Biochemist: The target is a DUF2750 domain-containing protein from Xanthomonadaceae, possibly just one domain of it. Its site combines helices with loops, including stretches near both ends of the chain.

The target sequence is: MRNDLPPETPAAAQARAEAVAEWLDAAAFESLLDLDARQGRSLEQCLQSGVVFAVWVPESHAFLFPQWQLDSAGRPSIALSAVLALLRGEYGVSGGERTSGWEELEWLIAPHARLHGSSPSQMLILAPTLVLEAARQDFSSWSADARW

Our starting minibinder, of 94 residues, is: GLEELEELIDELEEEVRRHARDKRLDDILYYFYARVFERLSAGGLSLEEQQEIQKAFIHIRKKLREEPGSEEAYEFALRGLEFIKRIIRKAKER

Co-folded model of the target and the binder:
Amino acid sequence: MRNDLPPETPAAAQARAEAVAEWLDAAAFESLLDLDARQGRSLEQCLQSGVVFAVWVPESHAFLFPQWQLDSAGRPSIALSAVLALLRGEYGVSGGERTSGWEELEWLIAPHARLHGSSPSQMLILAPTLVLEAARQDFSSWSADARW
Amino acid sequence: GLEELEELIDELEEEVRRHARDKRLDDILYYFYARVFERLSAGGLSLEEQQEIQKAFIHIRKKLREEPGSEEAYEFALRGLEFIKRIIRKAKER
Repeated sequence: MRNDLPPETPAAAQARAEAVAEWLDAAAFESLLDLDARQGRSLEQCLQSGVVFAVWVPESHAFLFPQWQLDSAGRPSIALSAVLALLRGEYGVSGGERTSGWEELEWLIAPHARLHGSSPSQMLILAPTLVLEAARQDFSSWSADARW
Repeated sequence: GLEELEELIDELEEEVRRHARDKRLDDILYYFYARVFERLSAGGLSLEEQQEIQKAFIHIRKKLREEPGSEEAYEFALRGLEFIKRIIRKAKER
């Protein structure tokens, strides 16, 4: 009876919608983003290279950008590109597929033991080296050697 | 504590079995992900054990996303959840 629409799927959709409810559209985010951090790249190029982070929202046909990736001067966290590279290595396929960002977001907002219960998103600006180390510990080259 | 974590993994395993080759099986794990991680930090597990469980979740979800609806991905997920339960049970014996 419940094979076609498991209860957890609607809950997952709701959780995703709630996670991004107050995030910025591209224009608003660009107005905050430091020009030097872009190095002459478009916002789309910054997304592709991992300089900035966003998720793709199919319903609005747009990316949404979390403000928590930026310090008060509009600069992305110094750890962000390295963290995204590790996350994309685990979740993404090699380069050519569109990434939605949602798997990366799951890690970024979840409490983390190495961050004393704070999420990476909460600590990304305040303690970037701790966030990067947490990512390195979580995404070491384990996937090829899963033993179950 | 560890009992609550084990119960949560048992609940997830039950949901995975109920929805076997559903192409949205990864969404089911997404719903459990934050709930599991909150309990990983609650105590009773070493940092290494917490990381092993988190990595297992990541591997399971990657397989489910890469091969949605496949029997191989479903079986991989069940084996991964059993691996997680073994870590929890070993920690409970301390």

Structural biologist: Every structure and binding outcome we discuss is computed, and none comes from an assay.

Biochemist: Take Y30L/Q54F. Binder Y30, in helix 2, rests against target A12 and E106, while Q54, in helix 3, hydrogen-bonds to target D138. Does this variant bind more tightly?

Structural biologist: No, predicted binding is weaker, so the starting design remains the parent sequence. No reliable pose emerges. Phenylalanine cannot make glutamine's hydrogen bond, which may matter, but either substitution could be responsible.

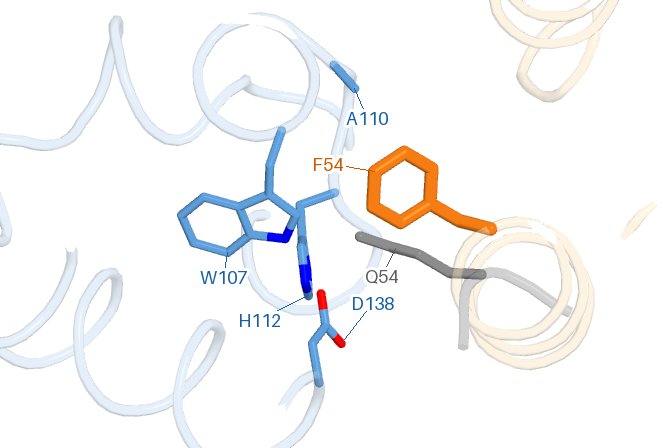
Q54F near target W107, A110, H112 and D138, with the old side chain gray, the new one orange and target residues blue. In every panel, a dashed line is a polar contact in that particular model; the discussion ignores those that don't recur across predictions.

Biochemist: Does it bind better with Y30F/F37M? Y30 has those same contacts, and F37, also in helix 2, touches target A110.

Structural biologist: Yes, far better in the prediction, and this becomes the parent sequence. The pose shifts, settling F30 among target A15, R16, A19, W102, L105 and E106, with a backbone hydrogen bond to E106. M37 meets target A110 and P111. Shedding the hydroxyl plausibly suits that largely nonpolar pocket, though flexible methionine may contribute too.

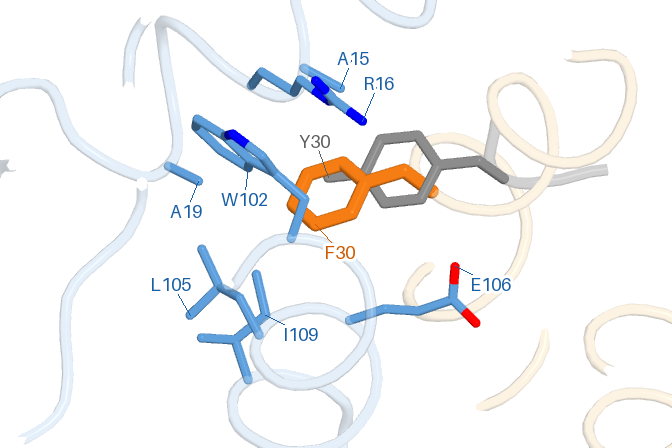
Y30F with target A15, R16, A19, W102, L105, E106 and I109.

Biochemist: Does D22E/Q54R cost us anything? Binder D22 is a loop residue without a steady partner, and Q54 now hydrogen-bonds to target H112 and D138.

Structural biologist: No, it gains predicted binding, and both substitutions carry forward. R54 keeps the bond to target H112 and forms a salt bridge with D138. That pairing may outweigh the like charges now adjacent: binder E22 by target E8, and binder R54 by target R114.

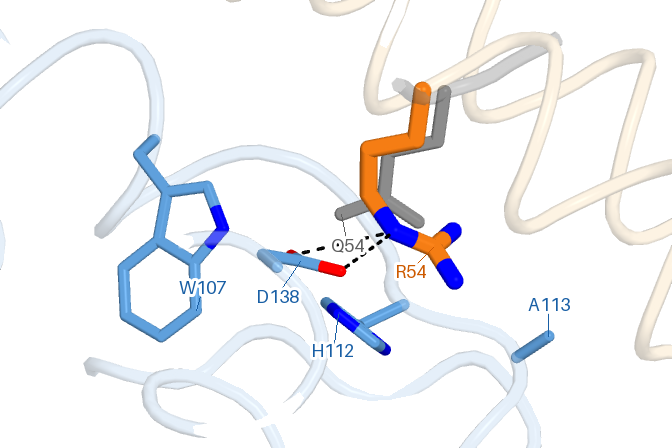
Q54R with target W107, H112, A113 and D138.

Biochemist: Does S41T/R54W tend to improve or spoil binding? S41, in helix 2, has no lasting contact, while R54 holds target H112 and D138.

Structural biologist: It is predicted to spoil it badly, so we keep the parent sequence. The binder cannot be placed with confidence. I suspect the exchange of a salt bridge for a bulky neutral ring.

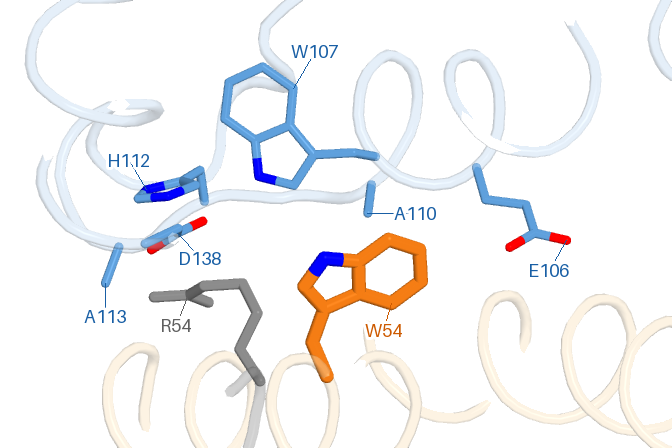
R54W with target W107, H112 and D138.

Biochemist: Tag E38L/Q50F as better, worse or a tie. E38, in helix 2, leans on target P111, and Q50, in helix 3, grazes target A113.

Structural biologist: Worse, by a large computed margin. There is no dependable pose, so contacts cannot explain why these two hydrophobic replacements fare poorly.

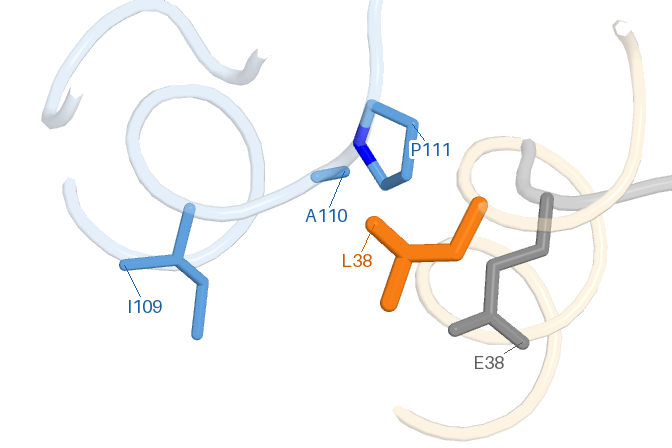
E38L laid onto the earlier pose, with target I109, A110 and P111.

Biochemist: In helix 2, D27 touches target P7 and A12 and hydrogen-bonds to the E8 backbone. Y33 lies against target E106, W107 and A110. Is D27E/Y33Q tighter than the parent sequence?

Structural biologist: No, modelled binding is much weaker. In a shifted pose, E27 pairs with target R2 and Q33 hydrogen-bonds to target E106. These polar links apparently cannot replace the lost packing.

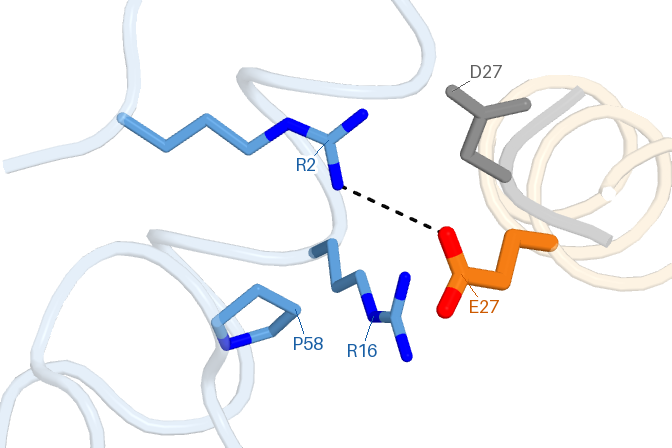
D27E with target R2, R16 and P58, the old binder laid onto the new pose.

Biochemist: Is binding better with M37Q/Q51E/R54V? M37 covers target A110 and P111, Q51 in helix 3 hydrogen-bonds to target Q137 and D138, and R54 engages target H112 and D138.

Structural biologist: No, it is predicted to be far worse. Q37 retains only target A110, and V54 scarcely reaches target D138. E51 gains a salt bridge to target R114, seemingly too little compensation.

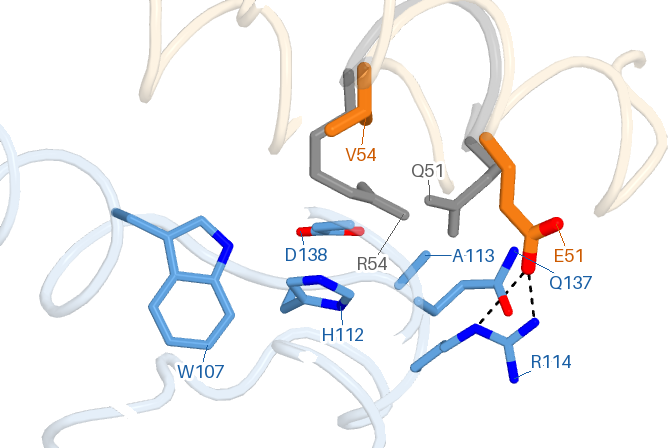
Q51E/R54V with target H112, R114, Q137 and D138.

Biochemist: Does F30N/S41K/R61Y cost us binding? F30 fills its pocket, S41 has no partner, and R61, in helix 3, touches target Y91 and E103 and salt-bridges to E106.

Structural biologist: Yes, much of the predicted binding is lost. The binder adopts another pose, with N30 hydrogen-bonding to target R16, K41 pairing with target E106 and Y61 against target E103. Removing both the pocket's ring and the arginine probably undermines the earlier arrangement.

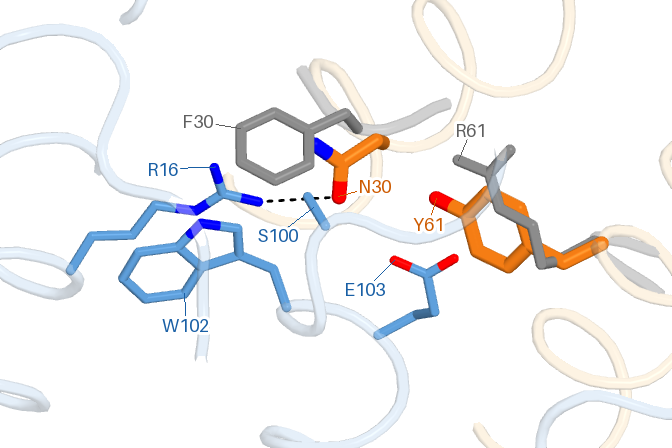
F30N/R61Y with target R16, S100, W102 and E103, the old binder laid onto the new pose.

Biochemist: Does I60Y/K62L/F76Y help or harm? In helix 3, I60 brushes target W148 and K62 meets target E90. F76, in helix 4, lies against target W148, with a backbone hydrogen bond.

Structural biologist: It harms predicted binding greatly, leaving no trustworthy pose. Crowding target W148 or removing a positive charge beside target E90 are possible reasons.

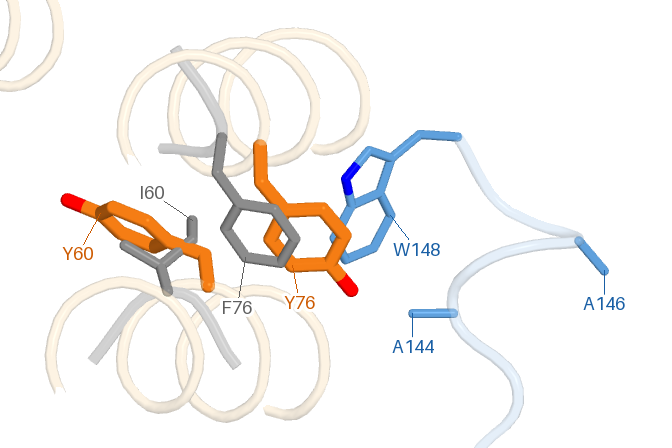
I60Y/F76Y with target A144, A146 and W148.

Biochemist: Better, worse or a tie for F30E/R54N? F30 sits by target W102 and L105, and R54 pairs with target D138.

Structural biologist: Far worse in the prediction, with no convincing placement. Burying a carboxylate near target E106 should be costly, and asparagine cannot preserve the salt bridge.

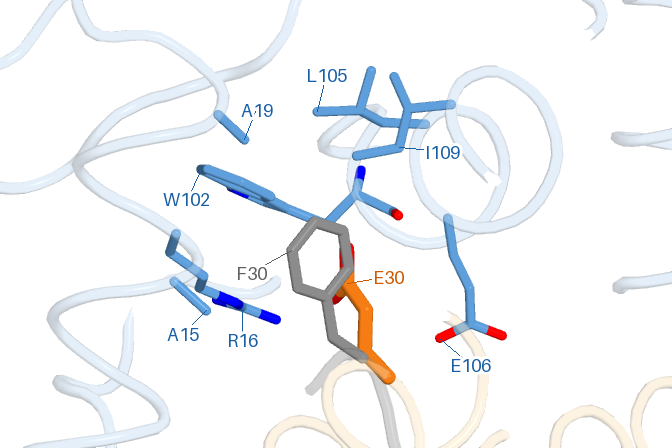
F30E laid onto the earlier pose, with target R16, W102, L105 and E106.

Biochemist: Does I58M/I60E bind more tightly? I58, in helix 3, nestles against target E90, D138 and F139, while I60 just reaches target W148.

Structural biologist: No, computed binding is far weaker. The pose moves, with M58 meeting target L87, E103, E104 and F139, and E60 against target W148. Compact, branched isoleucine may fit better, but the added charge confounds that reading.

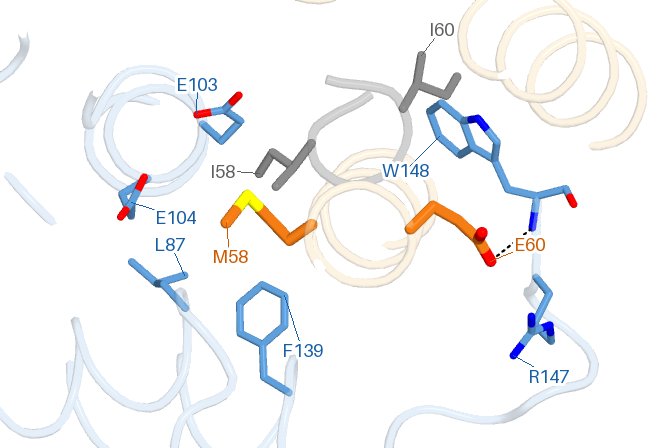
I58M/I60E with target L87, E103, F139 and W148, the old binder laid onto the new pose.

Biochemist: Do we do better with D26S/L29Y, in helix 2? D26 is near the like charge of target E103, and L29 skims target E106.

Structural biologist: No, predicted binding is much worse. S26 has no steady contact, Y29 still only skims target E106, and binder F30 loses target I109. These small changes do not really explain so large a drop.

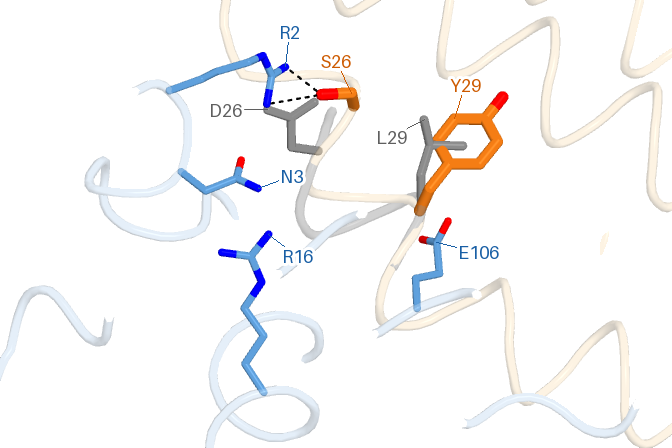
D26S/L29Y with target R2, N3, R16 and E106.

Biochemist: Is there a cost to H19Y/H59K/E66H? H19, in helix 1, touches target E8. In helix 3, H59 meets target A146 and W148, and E66 has no regular partner.

Structural biologist: No, predicted binding improves, making this the parent sequence. Y19 rests on target P6 and K59 on target W148. H66 hydrogen-bonds to the backbone of target Y91 and G92 and touches V93, while binder K62 regains a salt bridge with target E90. Engaging that loop may help, though no substitution is isolated.

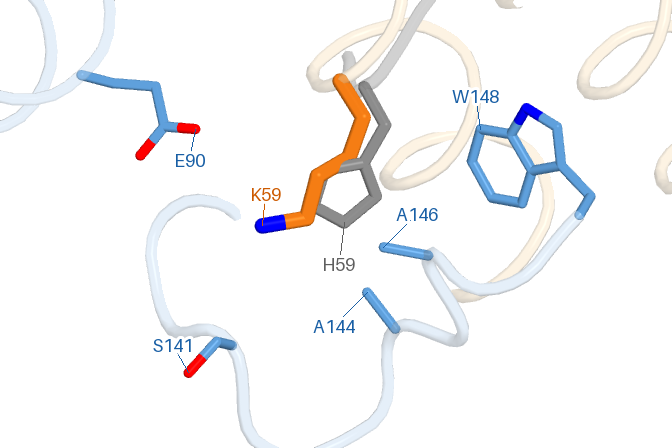
H59K with target E90, S141, A144, A146 and W148.

Biochemist: Does I58F/H66S tend to improve or spoil things? I58 contacts target E90, Y91, D138 and F139, and H66 holds that target loop.

Structural biologist: It is expected to spoil binding severely. F58 trades target Y91 for W107, and S66 makes no steady contact. Serine may be too short to reach the loop, and phenylalanine too bulky for its place.

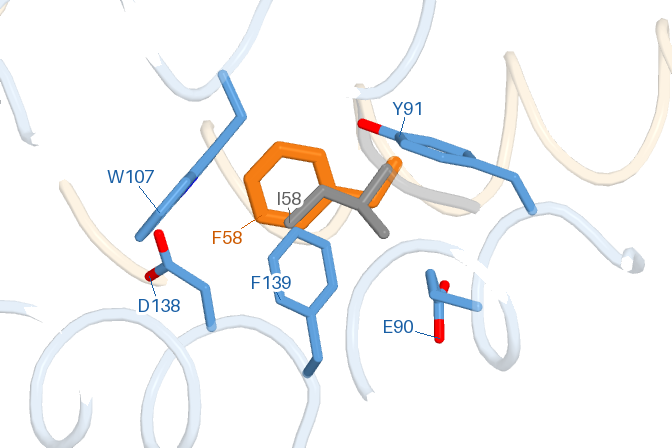
I58F with target E90, Y91, W107, D138 and F139.

Biochemist: How would you tag Y31A/E38A/R61A? Y31, in helix 2, covers target A11, A12 and A15. E38 touches target P111, and R61 meets target Y91, E103 and E106.

Structural biologist: Worse, with a large predicted loss. A31 keeps only target A12, while A38 and A61 hardly reach the target. Lost packing and a lost salt bridge are likely causes, in unknown proportions.

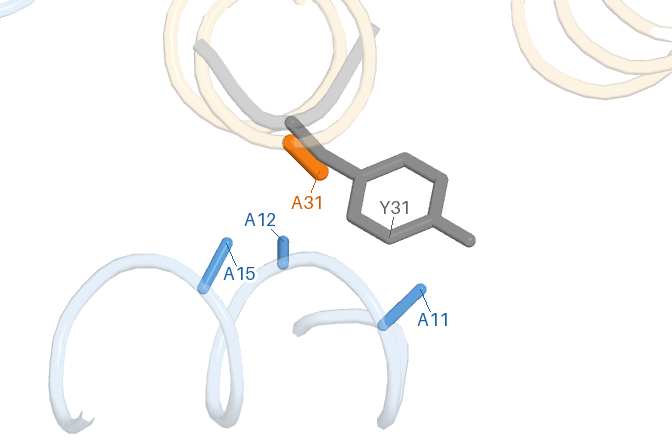
Y31A with target A11, A12 and A15.

Biochemist: Does F30E/I58S tighten binding? F30 occupies the pocket at target W102, and I58 the patch at target Y91 and F139.

Structural biologist: No, modelled binding is far weaker. The pose shifts, E30 finds no stable partner, and S58 hydrogen-bonds to target E90. Polar groups seem poor replacements for these hydrophobic contacts.

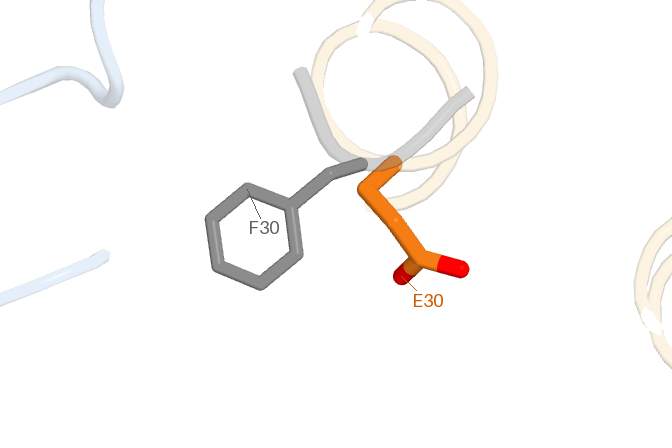
F30E, the old binder laid onto the new pose, with no target residue close enough to draw.

Biochemist: Is binding better with Q50R/H66S? Q50 lightly touches target A113, and H66 bonds to the backbone of target Y91 and G92.

Structural biologist: No, far worse by prediction. The binder shifts, and neither new residue holds a contact. Both H66S variants fare badly, suggesting the histidine matters, although each carries another substitution.

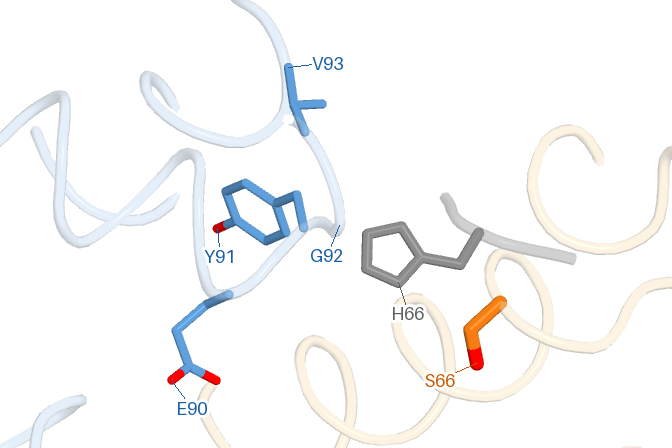
H66S with target E90, Y91, G92 and V93.

Biochemist: Does F30Q/I58F/F83R cost anything? F30 and I58 sit at target W102 and F139 respectively, and F83, in helix 4, lies against target W148.

Structural biologist: Yes, predicted binding falls sharply, and the pose is different. Q30 only grazes target P7 and R16, F58 meets target L87, E103 and F139, and R83 still touches target W148. Vacating the pocket is one plausible cause.

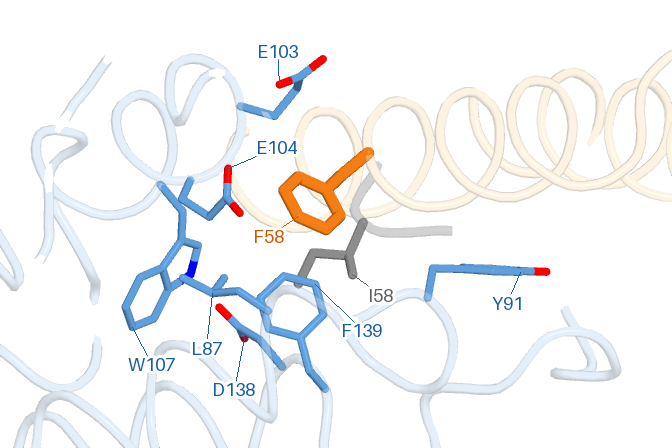
I58F with target L87, Y91, E103, W107 and F139.

Biochemist: Which design is best overall?

Structural biologist: The one carrying H19Y/D22E/Y30F/F37M/Q54R/H59K/E66H. It is predicted to bind far better than the start, with a confidently modelled interface.

Its sequence is: GLEELEELIDELEEEVRRYAREKRLDDILFYFYARVMERLSAGGLSLEEQQEIRKAFIKIRKKLRHEPGSEEAYEFALRGLEFIKRIIRKAKER

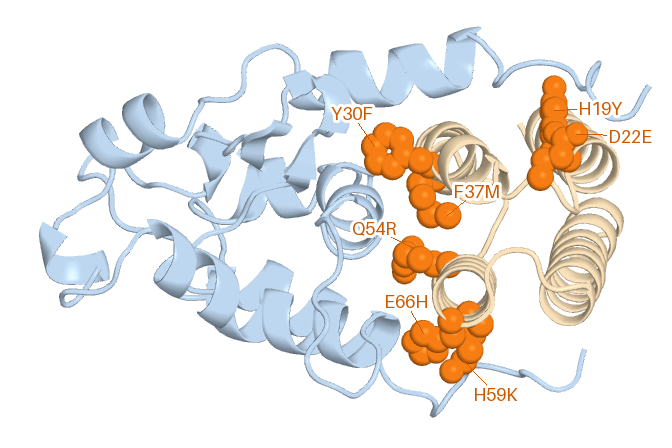
The final complex, with the target pale blue, the binder pale orange and side chains that differ from the start as orange spheres.

Biochemist: What does this target want from a binder?

Structural biologist: Substitutions always come in groups here, so individual roles are inferred. On binder helix 2, the predictions favor phenylalanine at 30 for the pocket around target W102 and L105, aromatic packing at 31 and 33, and methionine at 37 beside target A110 and P111.

On helix 3, they favor isoleucine at 58, surrounded by positive charges facing the target's acids: R54 with target D138, R61 with target E106 and K62 with target E90. Histidine at 66 adds bonds to the target's loop backbone, while F76 and F83 on helix 4 cradle target W148.

They disfavor polar residues at binder position 30, replacing I58, stripping those positive charges, and shortening side chains that reach the target. New polar contacts do not appear to repay the loss of established packing.